# An antibody Fv against gas vesicle protein GvpG

The starting design is an antibody Fv that lies across a helical surface of gas vesicle protein GvpG from Flavobacterium. All structures and binding outcomes here are predictions, with no experimental measurements behind them.

Target sequence: MVKTQLQEVFGKLSPYVKNRVMPVIDILLERAEDLDSMNRKDNVDYYEDELESIMKEVRKIKYIEDQWQIMNAKLKNN

Starting design: VH: EVQLVQSGAEVKKPGESLKISCKGSGYTFTNYWIGWVRQMPGKGLEWMGIINVFQSKTRYSPSFQGQVTISADKSITTAYLQWSSLKASDTAMYYCARVDKRRASNIFDLWGQGTLVTVSS VL: DIVMTQTPLSSPVTLGQPASISCRSSQSLDLFDEFPFLSWLQQRPGQPPRLLIYETSKRFSGVPDRFSGSGAGTDFTLKISRVEAEDVGVYYCMQTLQPPFTFGGGTKVEIK

Computed backbone of the complex, before any changes:
Amino acid sequence: MVKTQLQEVFGKLSPYVKNRVMPVIDILLERAEDLDSMNRKDNVDYYEDELESIMKEVRKIKYIEDQWQIMNAKLKNN
Amino acid sequence: EVQLVQSGAEVKKPGESLKISCKGSGYTFTNYWIGWVRQMPGKGLEWMGIINVFQSKTRYSPSFQGQVTISADKSITTAYLQWSSLKASDTAMYYCARVDKRRASNIFDLWGQGTLVTVSS
Amino acid sequence: DIVMTQTPLSSPVTLGQPASISCRSSQSLDLFDEFPFLSWLQQRPGQPPRLLIYETSKRFSGVPDRFSGSGAGTDFTLKISRVEAEDVGVYYCMQTLQPPFTFGGGTKVEIK
Repeated sequence: MVKTQLQEVFGKLSPYVKNRVMPVIDILLERAEDLDSMNRKDNVDYYEDELESIMKEVRKIKYIEDQWQIMNAKLKNN
Repeated sequence: EVQLVQSGAEVKKPGESLKISCKGSGYTFTNYWIGWVRQMPGKGLEWMGIINVFQSKTRYSPSFQGQVTISADKSITTAYLQWSSLKASDTAMYYCARVDKRRASNIFDLWGQGTLVTVSS
Repeated sequence: DIVMTQTPLSSPVTLGQPASISCRSSQSLDLFDEFPFLSWLQQRPGQPPRLLIYETSKRFSGVPDRFSGSGAGTDFTLKISRVEAEDVGVYYCMQTLQPPFTFGGGTKVEIK
């Protein structure tokens, strides 16, 4: 399930990052639910294009989390 | 031709019910969402709500929650906006618009021609 | 709710001269450099709105290149480099970062 995989990814986000991206997460989860509910065999091209679009946004969110973790580690050591 | 075609103008009295329609054609209806926007005479635009027509999942603006019902019938590629009891203050132009959810930006890229609703005693 | 404040209310412009419209949001619309949530709509007299600019600066299909958008954070601008008669109408900014989606109050562009 695409939605379940995204929920796992978003559940690992720091509270700071998660709070900032919550509106985007909400829409992404609904888009993922649509993918999980469709007949993939009847919609192969749309399914793959939409999945790639969703994953592009997920990768941006993960990059931001990674940058925040680096910055937060620096602040703690100072 | 890719378009949203709305139902015709309505003249109603306070207390009457009304259901107006927005039919999408020329594109895969369930790949997009539909938003409803109100424009009161001589005024600006107000977002009323949005429907995911594939799941029939609706989000309302707080100003319109409980005041209208947004629905869709994907078998005929049509979204609806309805009132159970109209008020004179419901007099306005109502637009539907297609929402491209595939960009995180939720752009409203195609608009219907509008449905004028007049509610008067 | 994110409040969108638009100025000026009215912009009378001589044909062929530039017009500039400002939009300010009550909170940042850029969560990331890659998530601009600001659109510009044009509503010609007696017509429905149409999309001009999305993601702050991207022209929608079929929109002339005399229209340009810019801005970041809370401050955004729509420019018309050379106003034509067909550009008469009301222009709205719109944020789609979070529901409720909200519009600016509109700017009427007219020929003087």

Binder residues carry the prefix HC (heavy chain) or LC (light chain), and numbering runs sequentially along each chain.

The heavy chain covers a largely acidic patch of the target: CDR-H2 meets E30, E33 and D34, while CDR-H3 reaches R31, E50 and E57. The light chain rests on a more hydrophobic surface formed by target V21, P23, V24 and I64, with target K60 alongside.

## Round 1: HC K57F, LC E34L and LC F35T

HC K57 forms a salt bridge with target E30, LC E34 forms one with target K60, and LC F35 lies against target E57 and K60. The variant is predicted to bind far less strongly than the starting design.

No reliable pose emerges. Removing charge pairs and an aromatic contact together may weaken the footing of both chains.

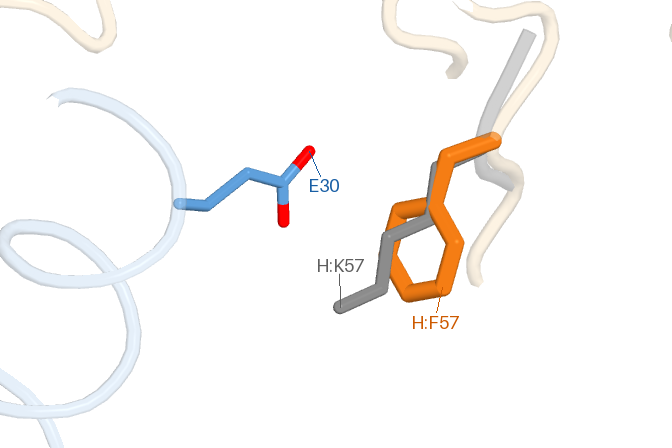
HC K57F is overlaid on the earlier pose near target E30, with the old side chain gray, the new one orange and the target blue. Throughout, dashed lines are the polar contacts of just the one model drawn; the discussion ignores those that don't recur across predictions.

## Round 2: HC N52E, HC R59Y and LC F32I

HC N52 hydrogen-bonds to target E30 and D34, HC R59 pairs with target E30, and LC F32 touches target I64. These changes leave the predicted hold on the target much looser.

The variant cannot be placed with confidence. Repulsion is a plausible cause, since the binder gains a carboxylate and loses a positive charge beside the acidic patch.

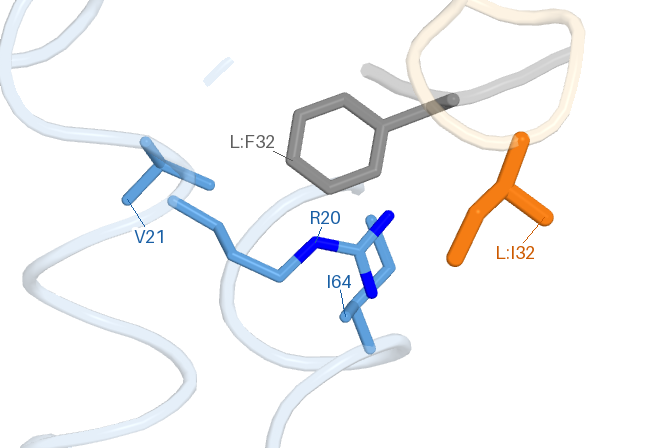
LC F32I is overlaid on the earlier pose beside target R20, V21 and I64.

## Round 3: HC N31R, HC W33N and HC F54L

HC N31 rests on target Y46, HC W33 on target I27 and E30, and HC F54 on target D34, S37 and M38. If these changes were made, binding would be expected to improve, and the variant becomes the running best.

HC R31 adds a hydrogen bond to target N43, HC N33 makes one to target E30, and HC L54 retains only target D34. Target E30 trades its salt bridges with HC K57 and HC R59 for one with HC K101. This polar surface may prefer hydrogen-bond donors to the original rings, though no single change can be credited.

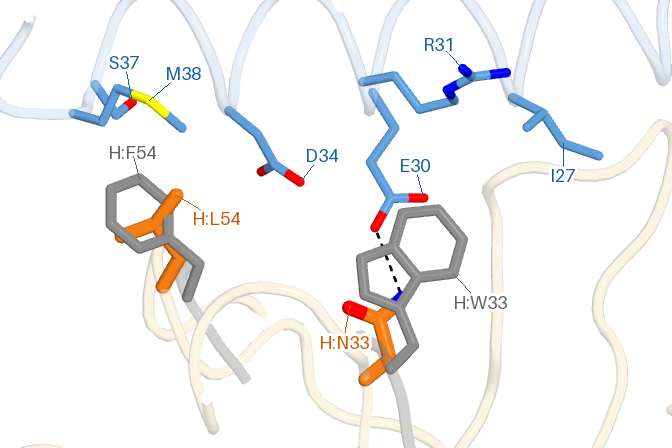
HC F54L and HC W33N are shown with target I27, E30, D34, S37 and M38.

## Round 4: HC R31K, HC L54I and HC R102N

HC R31 contacts target N43 and Y46, HC L54 touches target D34, and HC R102 pairs with target E50 while lying near the like charge of target R31. The variant is predicted to bind less tightly than the running best.

HC K31 keeps only target Y46, HC I54 still meets target D34, and HC N102 finds no lasting partner. Giving up polar contacts without replacement may outweigh any relief of repulsion.

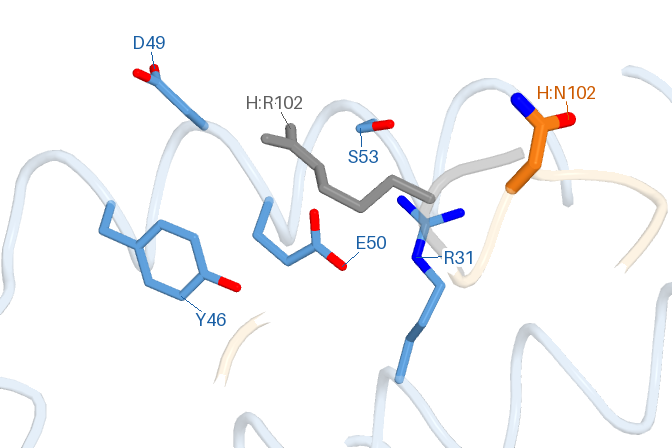
HC R102N is shown with target R31, E50 and S53.

## Round 5: HC N33Y and HC K101E

HC N33 hydrogen-bonds to target E30, while HC K101 bridges target E30 and D34 and lies against target R31. With these changes, predicted affinity falls sharply.

There is no dependable pose to inspect. Glutamate is likely repelled by the acids that lysine engages, and the larger tyrosine may add crowding.

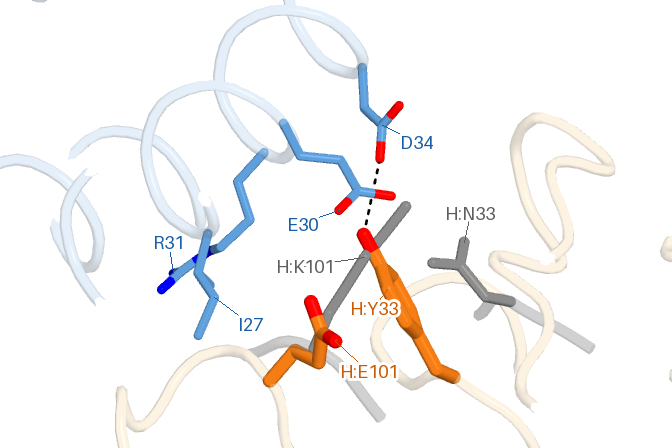
HC K101E and HC N33Y are shown with target I27, E30, R31 and D34.

## Round 6: HC R31N and HC Q55R

HC R31 engages target N43 and Y46, while HC Q55 touches target E33 and hydrogen-bonds to target D34. The variant is predicted to bind less strongly than the running best.

HC R55 forms salt bridges with both acids, but HC N31 loses target N43. The bridges from HC K57 to target E33 and from HC K101 to target E30 also disappear. The losses may outweigh the gains, though the two changes cannot be separated here.

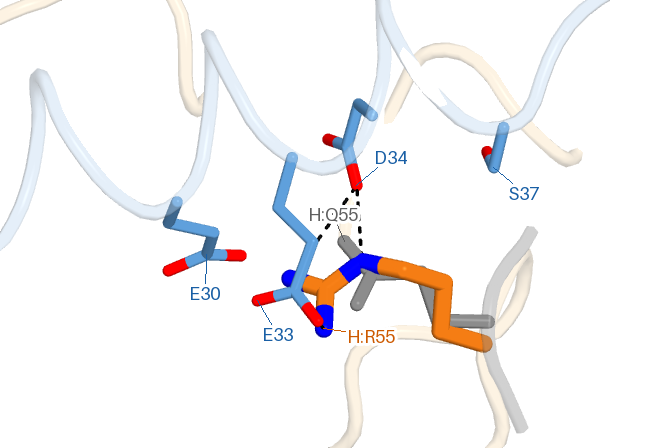
HC Q55R is shown with target E30, E33, D34 and S37.

## Round 7: HC R31G, HC L54I and LC F32Y

HC R31 meets target N43 and Y46, HC L54 meets target D34, and LC F32 sits among target R20, V21 and I64. The changes leave the computed hold far looser than that of the running best.

HC G31 makes no stable contact, LC Y32 keeps only target I64, and HC I54 preserves its packing. The likely costs are an uncovered target Y46 and a hydroxyl poorly suited to a largely nonpolar site.

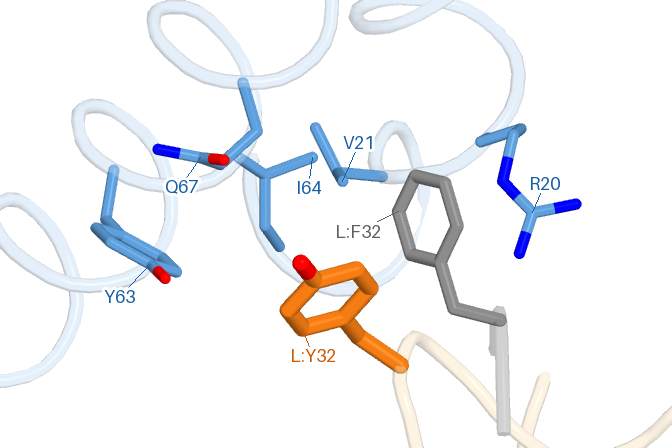
LC F32Y is shown with target R20, V21, Y63 and I64.

## Round 8: HC Q55R, HC R102S and HC R103G

HC Q55 contacts target E33 and D34, HC R102 pairs with target E50 close to target R31, and HC R103 only grazes target I27. These changes are expected to improve binding, and all are carried forward.

HC R55 bridges target E33 and D34 and reaches target S37, while HC S102 makes a backbone hydrogen bond with target R31. HC R31 lets go of target N43, and HC K57 of target E33. Since HC Q55R also appears in the unsuccessful variant of round 6, context seems to matter: here positive charge is also withdrawn from around target R31.

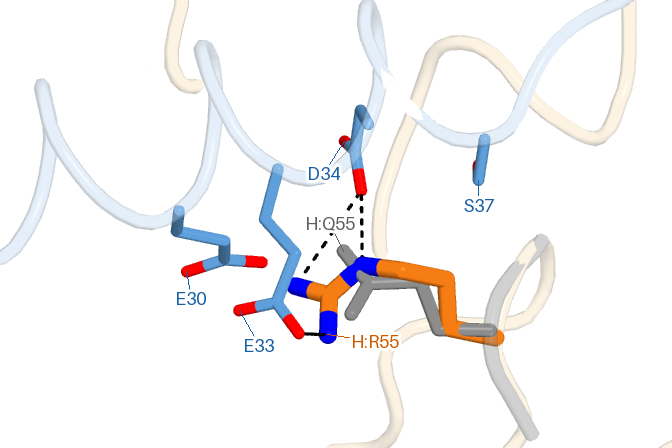
HC Q55R is shown beside target E30, E33, D34 and S37.

## Round 9: HC R55H, HC S102F and HC A104S

HC R55 pairs with target E33 and D34, HC S102 has its backbone bond with target R31, and HC A104 brushes target V24 and I27. The modelled complex is less tight than that of the running best.

HC H55 touches both acids without salt bridges, HC F102 loses the backbone bond, and HC S104 meets target V24. Histidine, being mostly neutral, is probably a poor substitute for arginine here.

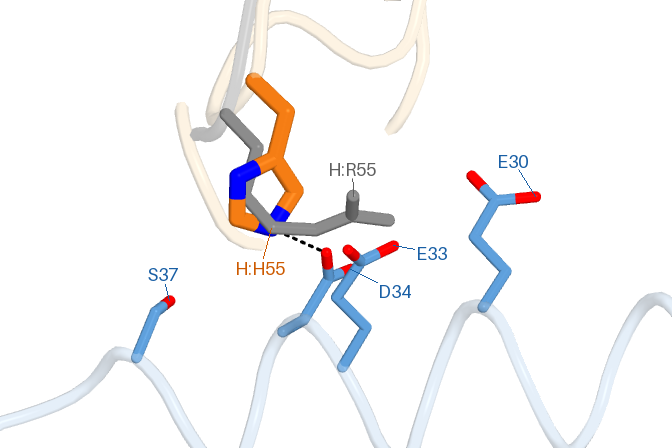
HC R55H is shown with target E30, E33, D34 and S37.

## Round 10: HC R31W, HC N33R and HC N52Y

HC R31 lies on target Y46, HC N33 hydrogen-bonds to target E30, and HC N52 to target E30 and D34. With these changes, expected affinity falls.

HC W31 engages target N43 and Y46, HC R33 pairs with target D34, and HC Y52 merely leans on target E30. HC K101 loses its salt bridges and HC S102 its backbone bond, suggesting that the larger residues disrupt the polar network.

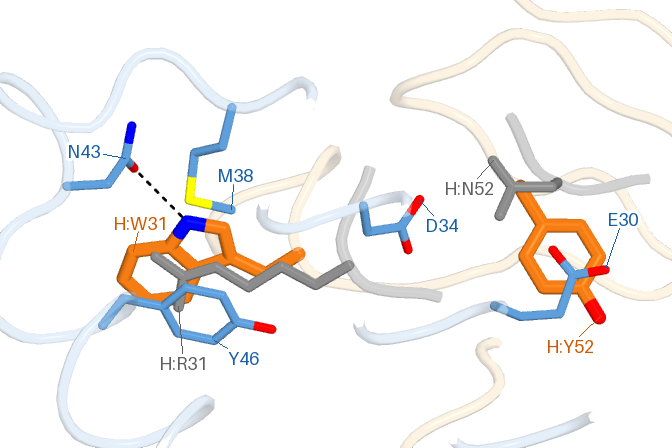
HC R31W and HC N52Y are shown with target E30, D34, N43 and Y46.

## Round 11: HC N106Y and LC E34I

HC N106 scarcely reaches target I27, and LC E34 has no persistent partner in the running best. The variant is predicted to bind more strongly, and both changes are kept.

HC Y106 lies against target I27 and hydrogen-bonds to target E30, while LC I34 settles against target K60, Y63 and I64. Elsewhere CDR-H3 gains contacts as LC L31 and LC F37 give some up. The benefit plausibly comes from filling underused positions with side chains that match their surroundings.

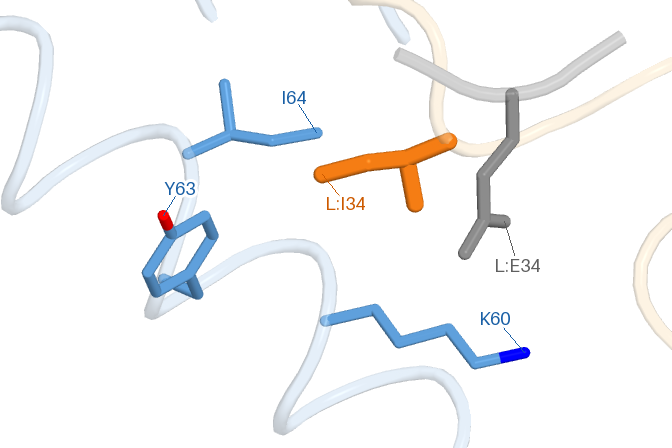
LC E34I is shown with target K60, Y63 and I64, the old binder overlaid on the new pose.

## Round 12: HC N52R, LC F35V and LC L97F

HC N52 hydrogen-bonds to target E30 and D34, LC F35 nestles among target V24, K60, I61 and I64, and LC L97 touches target P23. The changes leave the predicted hold much looser.

HC R52 bridges target E30, E33 and D34, although HC R55 loses its bridge to target D34. LC F97 stays on target P23, but LC V35 drops out of steady contact. The added charge pairs apparently cannot repay the loss of a well-seated ring.

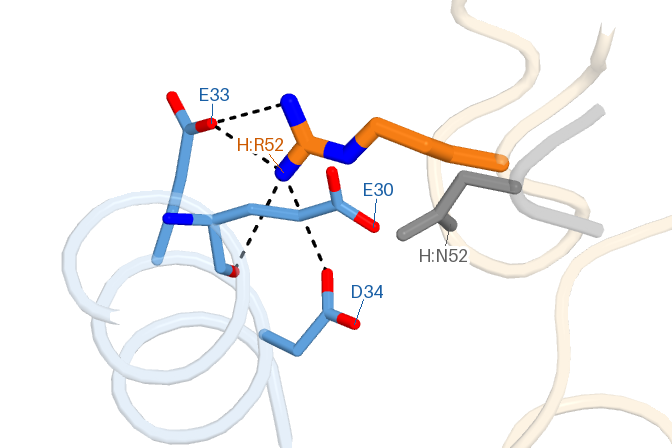
HC N52R is shown with target E30, E33 and D34.

## Round 13: HC K101F, HC Y106A and LC F35L

HC K101 bridges target E30 and D34, HC Y106 contacts target I27 and E30, and LC F35 spans target V24, K60, I61 and I64. If these changes were made, predicted binding would be severely compromised.

HC F101 touches target I27 and R31 but cannot form salt bridges, HC A106 disengages, and LC L35 keeps only target V24. HC N33 and HC N52 also release target E30, so both the polar and hydrophobic regions likely suffer.

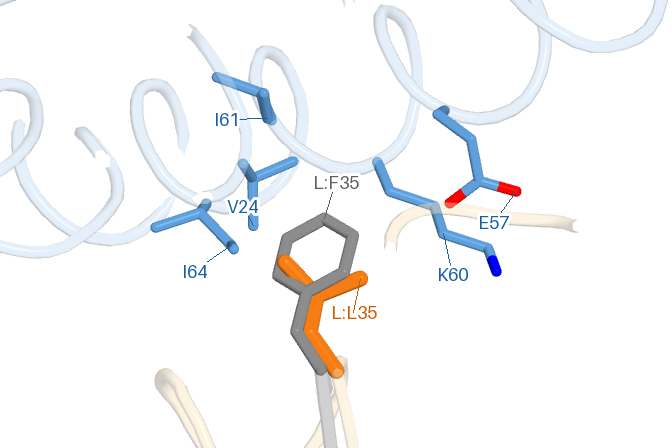
LC F35L is shown with target V24, K60, I61 and I64.

## Round 14: HC R31M and HC G103Y

HC R31 rests on target Y46, and HC G103 makes a backbone hydrogen bond to target R31. The variant is computed to bind less tightly than the running best.

Both contacts survive, and HC A104 merely loses touch with target E57. The contacts do not clearly explain the decline.

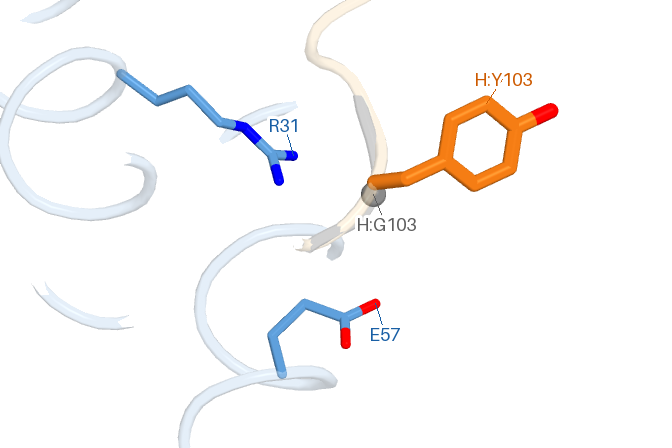
HC G103Y is shown with target R31 and E57.

## Round 15: HC N52Q, HC A104T and LC L97F

HC N52 bonds to target E30 and D34, HC A104 touches target V24 and E57, and LC L97 meets target P23. With these changes, predicted affinity falls.

HC T104 and LC F97 keep the same partners. HC Q52 bonds to target E33, D34 and the E30 backbone, but HC R55 loses its bridge to target D34 and HC S102 its bond to target S53. The longer amide may compete with its neighbour for the acids.

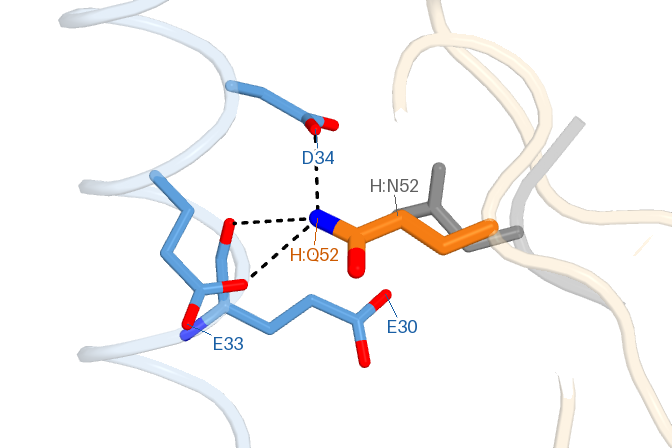
HC N52Q is shown with target E30, E33 and D34.

## Round 16: HC K101R and LC P99E

HC K101 pairs with target E30 and D34 and contacts target R31, while LC P99 has no regular partner. The variant is expected to bind about as strongly as the running best, which stays in place.

HC R101 preserves those interactions and reaches target I27, HC R59 regains target E30, and LC E99 remains unengaged. Positive charge at HC 101 seems to matter more than which residue supplies it.

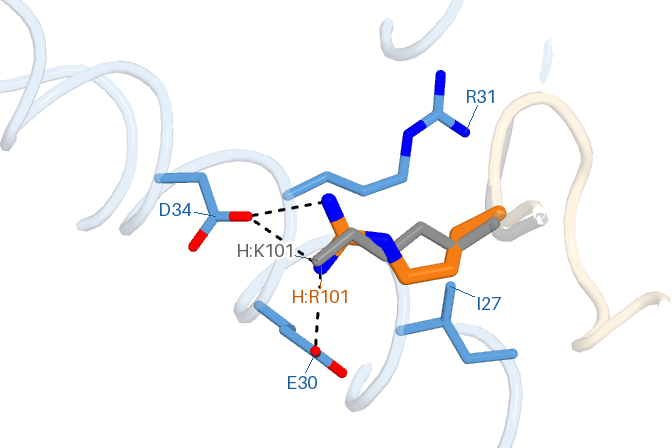
HC K101R is shown with target I27, E30, R31 and D34.

## The resulting design

The best design comes from round 11 and is predicted to bind far more strongly than the start. It carries HC N31R, HC W33N, HC F54L, HC Q55R, HC R102S, HC R103G, HC N106Y and LC E34I, and its interface is modelled with confidence.

Final design: VH: EVQLVQSGAEVKKPGESLKISCKGSGYTFTRYNIGWVRQMPGKGLEWMGIINVLRSKTRYSPSFQGQVTISADKSITTAYLQWSSLKASDTAMYYCARVDKSGASYIFDLWGQGTLVTVSS VL: DIVMTQTPLSSPVTLGQPASISCRSSQSLDLFDIFPFLSWLQQRPGQPPRLLIYETSKRFSGVPDRFSGSGAGTDFTLKISRVEAEDVGVYYCMQTLQPPFTFGGGTKVEIK

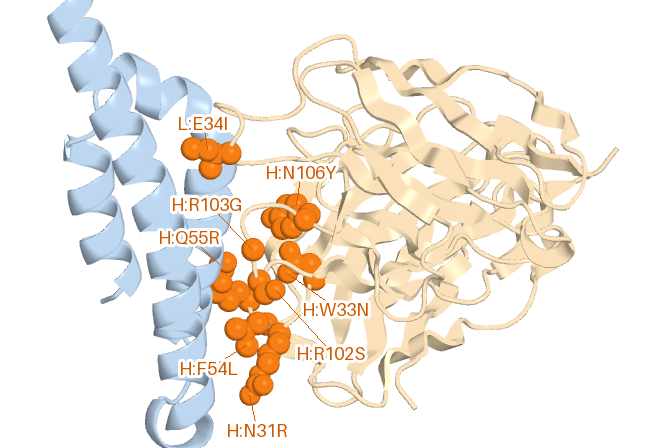
The whole final complex shows the target in pale blue, the binder in pale orange and the changed side chains as orange spheres.

## What GvpG wants from a binder

Because every round combines changes, preferences at single positions are inferences. Against target E30, E33 and D34, the predictions favor arginine at HC 55 and lysine or arginine at HC 101, supported by compact asparagines at HC 33 and HC 52. Near target R31 they favor small, uncharged residues at HC 102 and HC 103. Tyrosine at HC 106 serves both target I27 and E30, and arginine at HC 31 covers target Y46.

On the surface around target V21, V24, K60 and I64, the predictions favor hydrophobic packing, with phenylalanines at LC 32 and LC 35 and isoleucine at LC 34.

They disfavor designs that point carboxylates at the acidic patch, enlarge HC 52, remove the positive charge at HC 101 or shrink the ring at LC 35. Extra salt bridges bring no assured gain in predicted binding when established contacts are lost alongside them.